# Pairing a Small Binder with an Edge Strand of Phosphoglycolate Phosphatase

The target is phosphoglycolate phosphatase from Thermofilaceae, possibly one domain of it: MLLIVVDYDGTLAEENHPVRYEVAQSVMTLKQKHGFKLILATARPLSDIERFVEASLFDALVLELGSVLFFPPSDLILFRPKWWNTFIEEVSRVVPRVNLGEVLYYFDQDNISLAQHVLLNKQSEYSVEMKKVGSRTHVFAPRGLDKGVGVSRLLQVTGWDAKNMVAIGDSASDIPMFRIARFKVAVANADQKLKEMADYVTNRPYGEGVVEGLQKILGEPK

The binder is a 65-residue miniprotein, and its starting sequence is: MKTFTLESKPFIDENGDKWVEYDLSVVDDDDPDIIVIMRGYLEEDATEEAVKELEKKLEEFIKRN

Computed backbone of the complex, before any changes:
Amino acid sequence: MLLIVVDYDGTLAEENHPVRYEVAQSVMTLKQKHGFKLILATARPLSDIERFVEASLFDALVLELGSVLFFPPSDLILFRPKWWNTFIEEVSRVVPRVNLGEVLYYFDQDNISLAQHVLLNKQSEYSVEMKKVGSRTHVFAPRGLDKGVGVSRLLQVTGWDAKNMVAIGDSASDIPMFRIARFKVAVANADQKLKEMADYVTNRPYGEGVVEGLQKILGEPK
Amino acid sequence: MKTFTLESKPFIDENGDKWVEYDLSVVDDDDPDIIVIMRGYLEEDATEEAVKELEKKLEEFIKRN
């Protein structure tokens, strides 16, 4: 069974943009024809993803850096620290948020200094860290989370075998899932460091690159 | 040893249909700092049998870990 893990922002689509219709249709057609499982791995919560792409395109979604696993149409698994509710109550009084997921707390880069101050006072009580997850967006997240941990949680829960897994990405945040994957695809717009790790670098950027990468893996003529 | 707690709250979807959101929380002695929460939805008038089936589904899913 072939598993394909894809990043959203910068990979399946431009950051903060819906997936292009033609890209979604091509991915769906290839998936139906070849029978692979498609997995999304992202820092975003489900509600953000559903604004950009139908969740049903994927067999599973690794959301919020692995704090949330979603299996369309309805099955949700959360990995929430015991201290989560208490931490969120405390930081909500101090750090303005742009969003709140089931676990991750999202804030704008203008609040980095305030967030750092909060962490200095609280990181001995809570196993929490701050991470950049978008061009302006940062999160408070349980310590040690990344897309690799998230994908590993998915594999553990499903029993799916990573022996044949492919990962498709664009940035340093995709390195952890590249380390798990058998075959590594970087889209044309990807960071140089990620391209250096890739087994295949596409000629096309973003979603067109994802389609190209799938075609390469599946032996489809261009 | 795993400890299970079931919580519920009302939920209204975008069509105005009424549901109950069920959270089955699991704490595993092997990883006691993390609460694993399985979330499911049943219609507002779901029977106790339906709730038990949801619990069973969620517990079976967790046991694979």

The site is a target strand, S74 to F79, running into a loop, R80 to K82, with E102 and V157 nearby. It mixes greasy residues (L76, I77, L78, F79, P81, V157) with negative charges (D75, E102) and positive ones (R80, K82).

The binder lays its own strand 3 beside this strand. At the start, its D33, I35, I37 and R39 make backbone hydrogen bonds to the target's K82, R80, L78 and L76. Its I34, V36 and M38 touch F79, P81 and I77. Binder R39 also forms a salt bridge with target E102, and K57, on helix 1, forms one with D75.

The structures and the outcomes here are all computed predictions of binding, based on a model's own scoring of the interface; nothing has been measured. Each variant is compared with the parent sequence, meaning the best design so far.

## E to A at position 44, with E to L at position 55

Q: Binder E44 sits in a loop and E55 on helix 1. Neither has a steady contact with the target. What happens when both swaps are made together?

A: Predicted binding is stronger, and both swaps carry forward into the parent sequence. A44 and L55 still touch nothing on the target, though the binder's R64 now rests against V157. The contacts don't explain the gain, and the two swaps can't be credited separately.

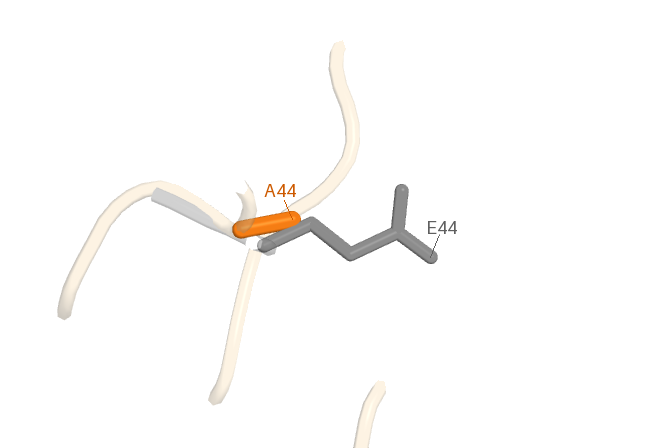
E to A at position 44, with the old side chain in gray and the new one in orange, the old binder laid onto the new pose; target residues would be blue, but none is close enough to be drawn. Throughout, dashed lines are the polar contacts of just the one model drawn; the description keeps to bonds found in a majority of the models.

## G to E at position 40

Q: Binder G40, on strand 3, only grazes the target's D75. What does a longer, negatively charged side chain do there?

A: Predicted affinity is essentially unchanged, and the parent sequence stays as it was. E40 lies near D75, and both are negative, which may be why the added side chain brings no benefit. Elsewhere, F61 no longer touches I77, and R64 leaves V157.

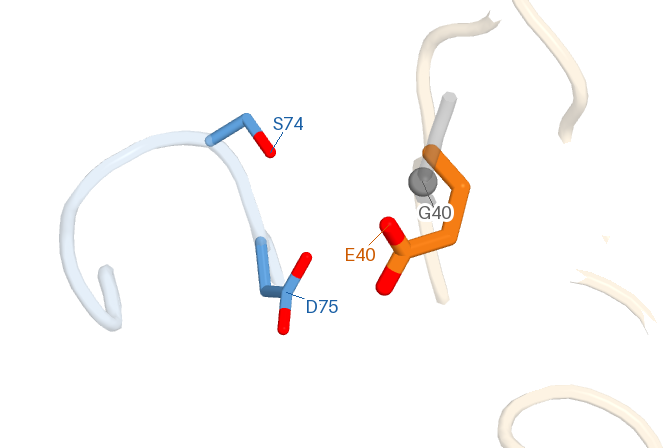
G to E at position 40, with target residues S74 and D75.

## I to E at position 12

Q: Binder I12 is on strand 1 and has no steady contact with the target. Does replacing a greasy residue with a charged one matter there?

A: The calculation sees little difference, so the parent sequence is kept. E12 makes no target contact either, which fits the flat result. The side chain of R64 does gain a hydrogen bond to the backbone of the target's T158, without a visible benefit.

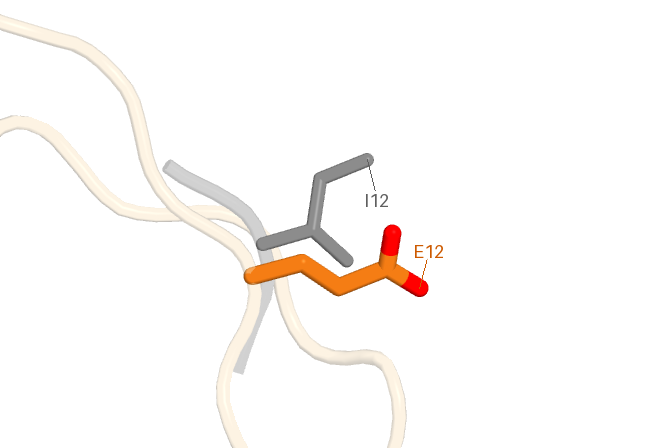
I to E at position 12, where no target residue is close enough to be drawn.

## M to F at position 38

Q: Binder M38, on strand 3, rests against the target's I77. How does an aromatic ring compare with this flexible chain?

A: The variant is a better predicted binder, and F38 joins the parent sequence. F38 keeps the contact with I77 and adds one with D75. A likely reason is that the bulky, greasy ring covers more of the target's surface.

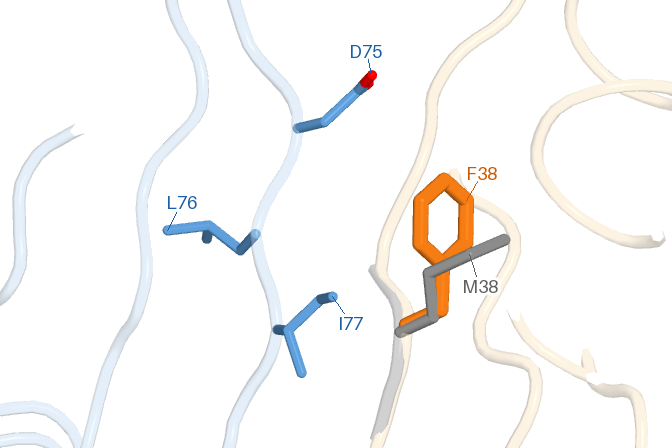
M to F at position 38, with target residues D75, L76 and I77.

## R to K at position 39

Q: Binder R39 pairs backbone to backbone with the target's L76, lies against that residue, and forms a salt bridge with E102. It also sits close to R80, which has the same charge. Can lysine, also positive, take over?

A: This swap is disfavored by the calculation, and R39 stays. K39 keeps the backbone pairing but touches L78 instead of L76, and the salt bridge with E102 is gone. Losing that charge pair is the likeliest cause. A new hydrogen bond from the binder's Y22 to D75 doesn't make up for it.

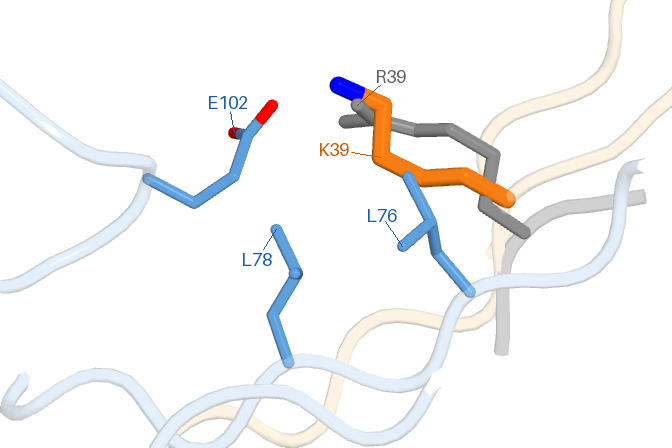
R to K at position 39, with target residues L76, L78 and E102.

## P to A at position 32

Q: Binder P32, in the loop before strand 3, uses its backbone to hydrogen-bond with the target's K82. What follows from trimming it to alanine?

A: Predicted binding holds level, and the parent sequence keeps P32. A32 has no steady target contact, so the hydrogen bond to K82 probably contributes little in this pose.

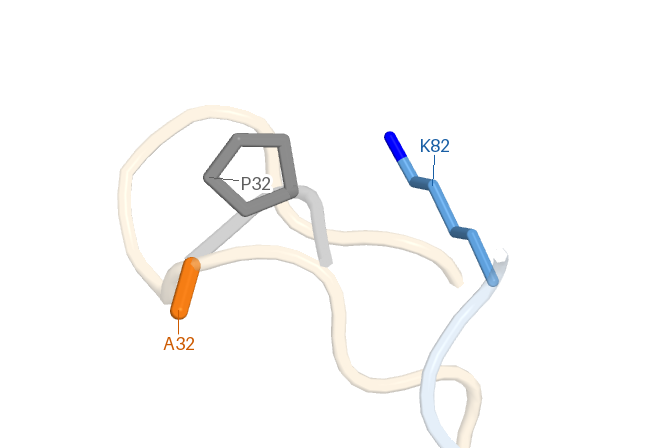
P to A at position 32, with target residue K82.

## I to L at position 35

Q: Binder I35 pairs backbone to backbone with the target's R80, and its side chain lies against K82. Leucine is equally greasy and has the same number of atoms. Is it equivalent?

A: Not here: the variant is a poorer predicted binder, and I35 is retained. L35 keeps the pairing with R80 but no longer touches K82. That lost contact may explain the drop, and it suggests that side-chain shape matters as well as greasiness.

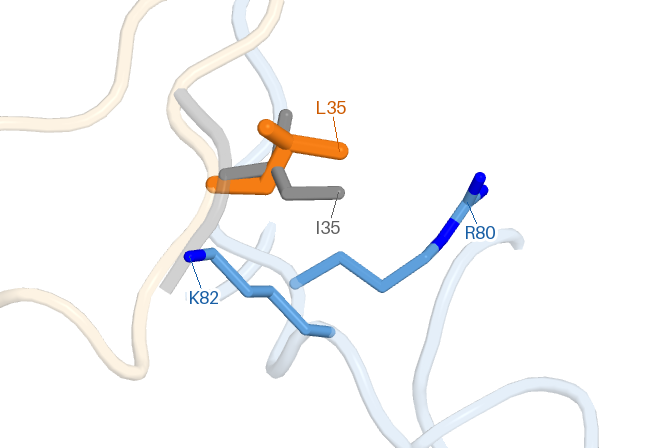
I to L at position 35, with target residues R80 and K82.

## D to Q at position 33, with K to E at position 57

Q: Binder D33 pairs backbone to backbone with the target's K82. Binder K57 lies against D75 and forms a salt bridge with it. What happens when D33 loses its charge and K57 reverses its own?

A: Predicted affinity is lower, and neither swap is kept. Q33 still pairs with K82, while E57 now sits near D75 with the same negative charge. That repulsion is a plausible cause, but the swaps came together, so the blame can't be assigned.

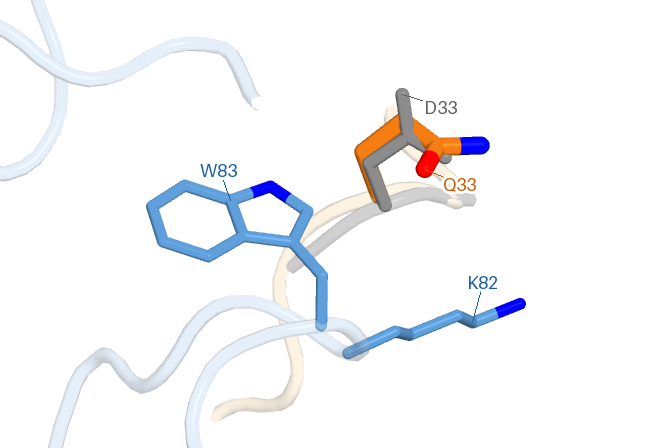
D to Q at position 33, with target residues K82 and W83.

## V to R at position 36

Q: Binder V36, in the middle of strand 3, rests against the target's F79. What does a long, positive side chain do in its place?

A: The variant is favored by the calculation, and R36 enters the parent sequence. The whole pose shifts. R36 lies against I77, and D33 now pairs with R80 where it used to pair with K82. I35 likewise pairs with L78 instead of R80, so the partners have moved two residues along the target strand. Arginine's long chain can lie against a greasy residue, but with the pose changed, the contacts don't show how much of the gain is its own.

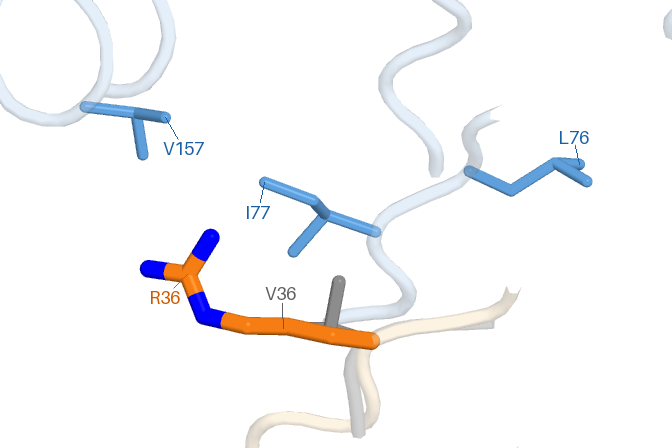
V to R at position 36, the old binder laid onto the new pose, with target residues L76, I77 and V157.

## I to T at position 34

Q: Binder I34 rests against the target's F79. Can the smaller, more polar threonine serve there?

A: Predicted binding is far weaker, so I34 stays. T34 still touches F79, but the pose slips back to the earlier pairing, D33 with K82 and I35 with R80. Threonine probably offers F79 too little greasy surface.

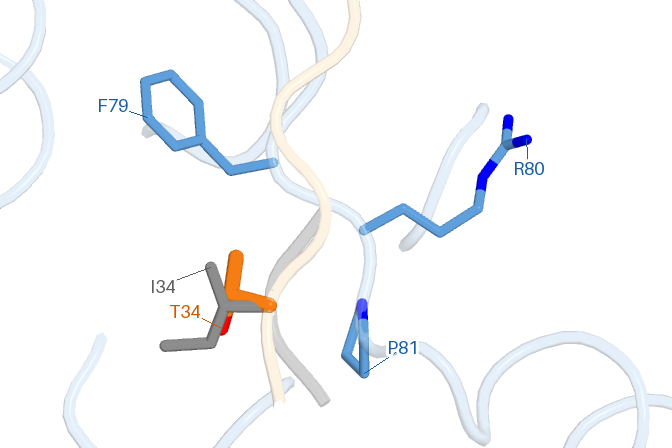
I to T at position 34, the old binder laid onto the new pose, with target residues F79, R80 and P81.

## I to F at position 35

Q: In the current pose, binder I35 pairs with the target's L78 and lies against L78 and R80. Is there a use for a larger, aromatic side chain?

A: The calculation strongly disfavors it, and the parent sequence is unchanged. F35 pairs with R80 and touches K82, as the binder returns to the earlier pairing. The ring may simply be too bulky for the place I35 occupies.

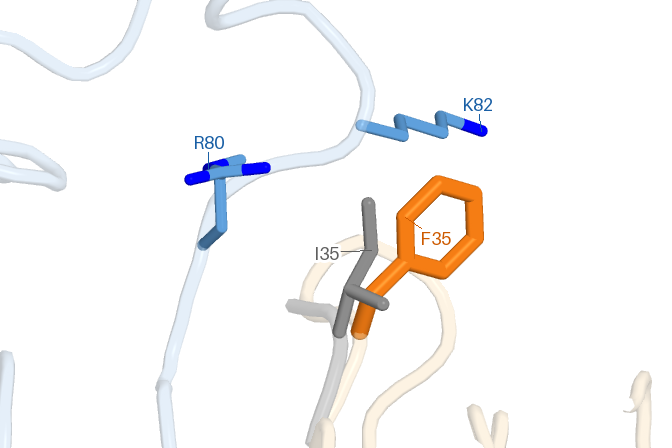
I to F at position 35, the old binder laid onto the new pose, with target residues R80 and K82.

## D to T at position 33, with R to N at position 36

Q: Binder D33 now pairs with the target's R80, lies against R80 and P81, and uses its side chain to hydrogen-bond to the backbone of K82. Binder R36 rests against I77. What if both become smaller, uncharged polar residues?

A: This is a much poorer predicted binder, and both swaps are dropped. The model can't place the variant reliably, so its new contacts can't be read. Losing D33's negative charge beside R80 and K82 may contribute, as may losing R36's long chain; the pair doesn't separate them.

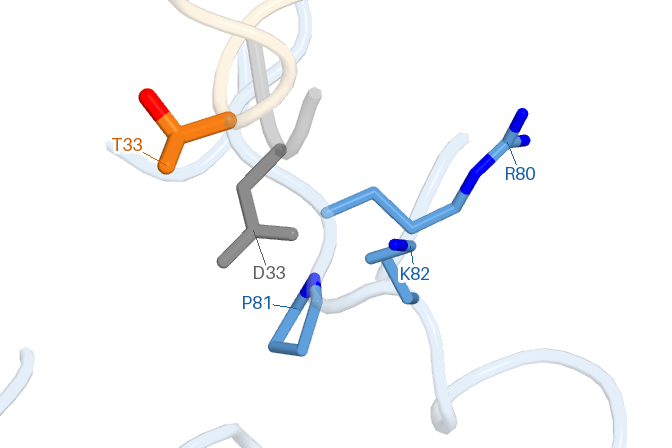
D to T at position 33, the variant laid onto the earlier design's pose, with target residues R80, P81 and K82.

## R to Q at position 39

Q: Binder R39 now pairs with the target's S74, lies against L76, and keeps its salt bridge with E102. Can glutamine, polar but neutral, replace it?

A: Predicted affinity is much lower, and R39 remains. Q39 pairs with L76 and touches L78, and the pose returns to the earlier pairing. Without a charge, glutamine can't form the salt bridge with E102, which is the likely reason.

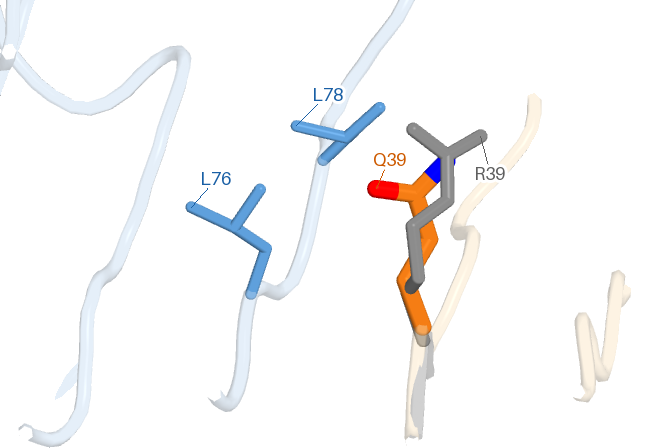
R to Q at position 39, the old binder laid onto the new pose, with target residues L76 and L78.

## D to V at position 33

Q: Binder D33 has the same contacts as before: backbone pairing with the target's R80, touches on R80 and P81, and a side-chain hydrogen bond to the backbone of K82. What does greasy valine do when it is the only swap?

A: Predicted binding is far weaker, and D33 stays. Again the model gives no dependable pose, so no new contacts can be described. Valine's side chain has neither a charge nor a way to hydrogen-bond, which probably matters beside R80 and K82.

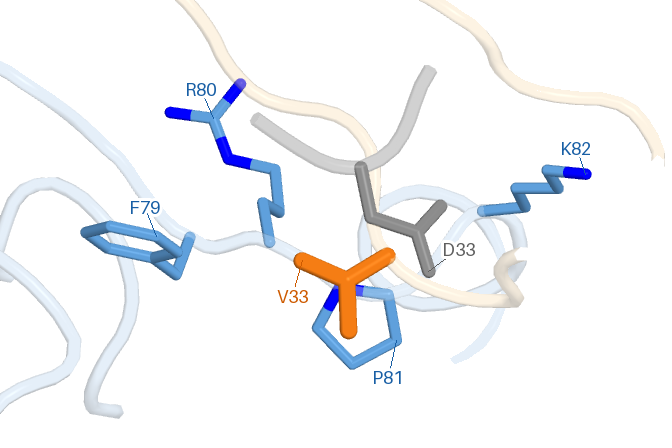
D to V at position 33, with target residues F79, R80, P81 and K82.

## I to M at position 34

Q: Binder I34 rests against the target's F79. Methionine is also greasy, but longer and more flexible. Does the extra reach help?

A: The variant is a poorer predicted binder, and I34 is kept. M34 touches R80 and P81 as well as F79, yet the pose slips back to the earlier pairing. The added contacts evidently don't compensate, perhaps because the longer chain suits the shifted pose less well.

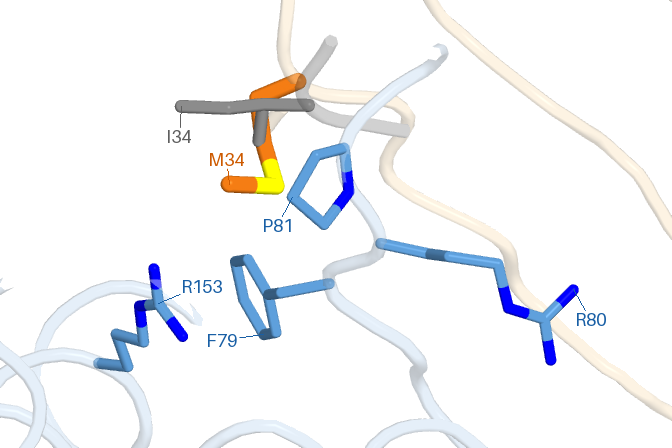
I to M at position 34, the old binder laid onto the new pose, with target residues F79, R80, P81 and R153.

## The best design

The best design overall carries A44, L55, F38 and R36, and its predicted binding is far stronger than the starting design's: MKTFTLESKPFIDENGDKWVEYDLSVVDDDDPDIIRIFRGYLEADATEEAVKELLKKLEEFIKRN

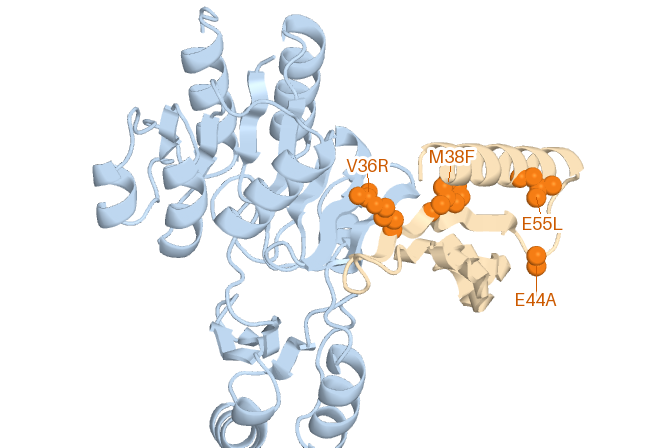
The whole final complex, with the target in pale blue, the binder in pale orange, and the side chains that differ from the start as orange spheres.

## What this target wants from a binder

The predictions favor a binder strand that pairs along S74 to R80, with D33, I35, I37 and R39 matched to the target's R80, L78, L76 and S74. Several swaps that send the pairing back to its earlier position are disfavored.

Position 33 favors aspartate, whose negative charge suits the neighborhood of R80 and K82. Valine alone is strongly disfavored; glutamine and threonine also do poorly, but each came with a second swap. Position 39 favors arginine, which reaches E102; neither lysine nor glutamine keeps that salt bridge.

Positions 34 and 35 favor isoleucine. Threonine and methionine fall short at 34, as do leucine and phenylalanine at 35, so greasiness alone isn't enough. Position 38 favors phenylalanine over methionine, and position 36 favors arginine over valine, though asparagine at 36 was never tried alone.

Near D75, positive side chains make sense: in the final model, the binder's R64 forms a salt bridge with it. Adding negative charge there brings no benefit at position 40 and may do harm at 57, where the evidence is mixed with another swap.

Positions 12 and 32 tolerate the swaps tried, although 32 was tested only in the earlier pose. The pair at 44 and 55 helps without touching the target, a reminder that contacts alone don't account for every predicted gain.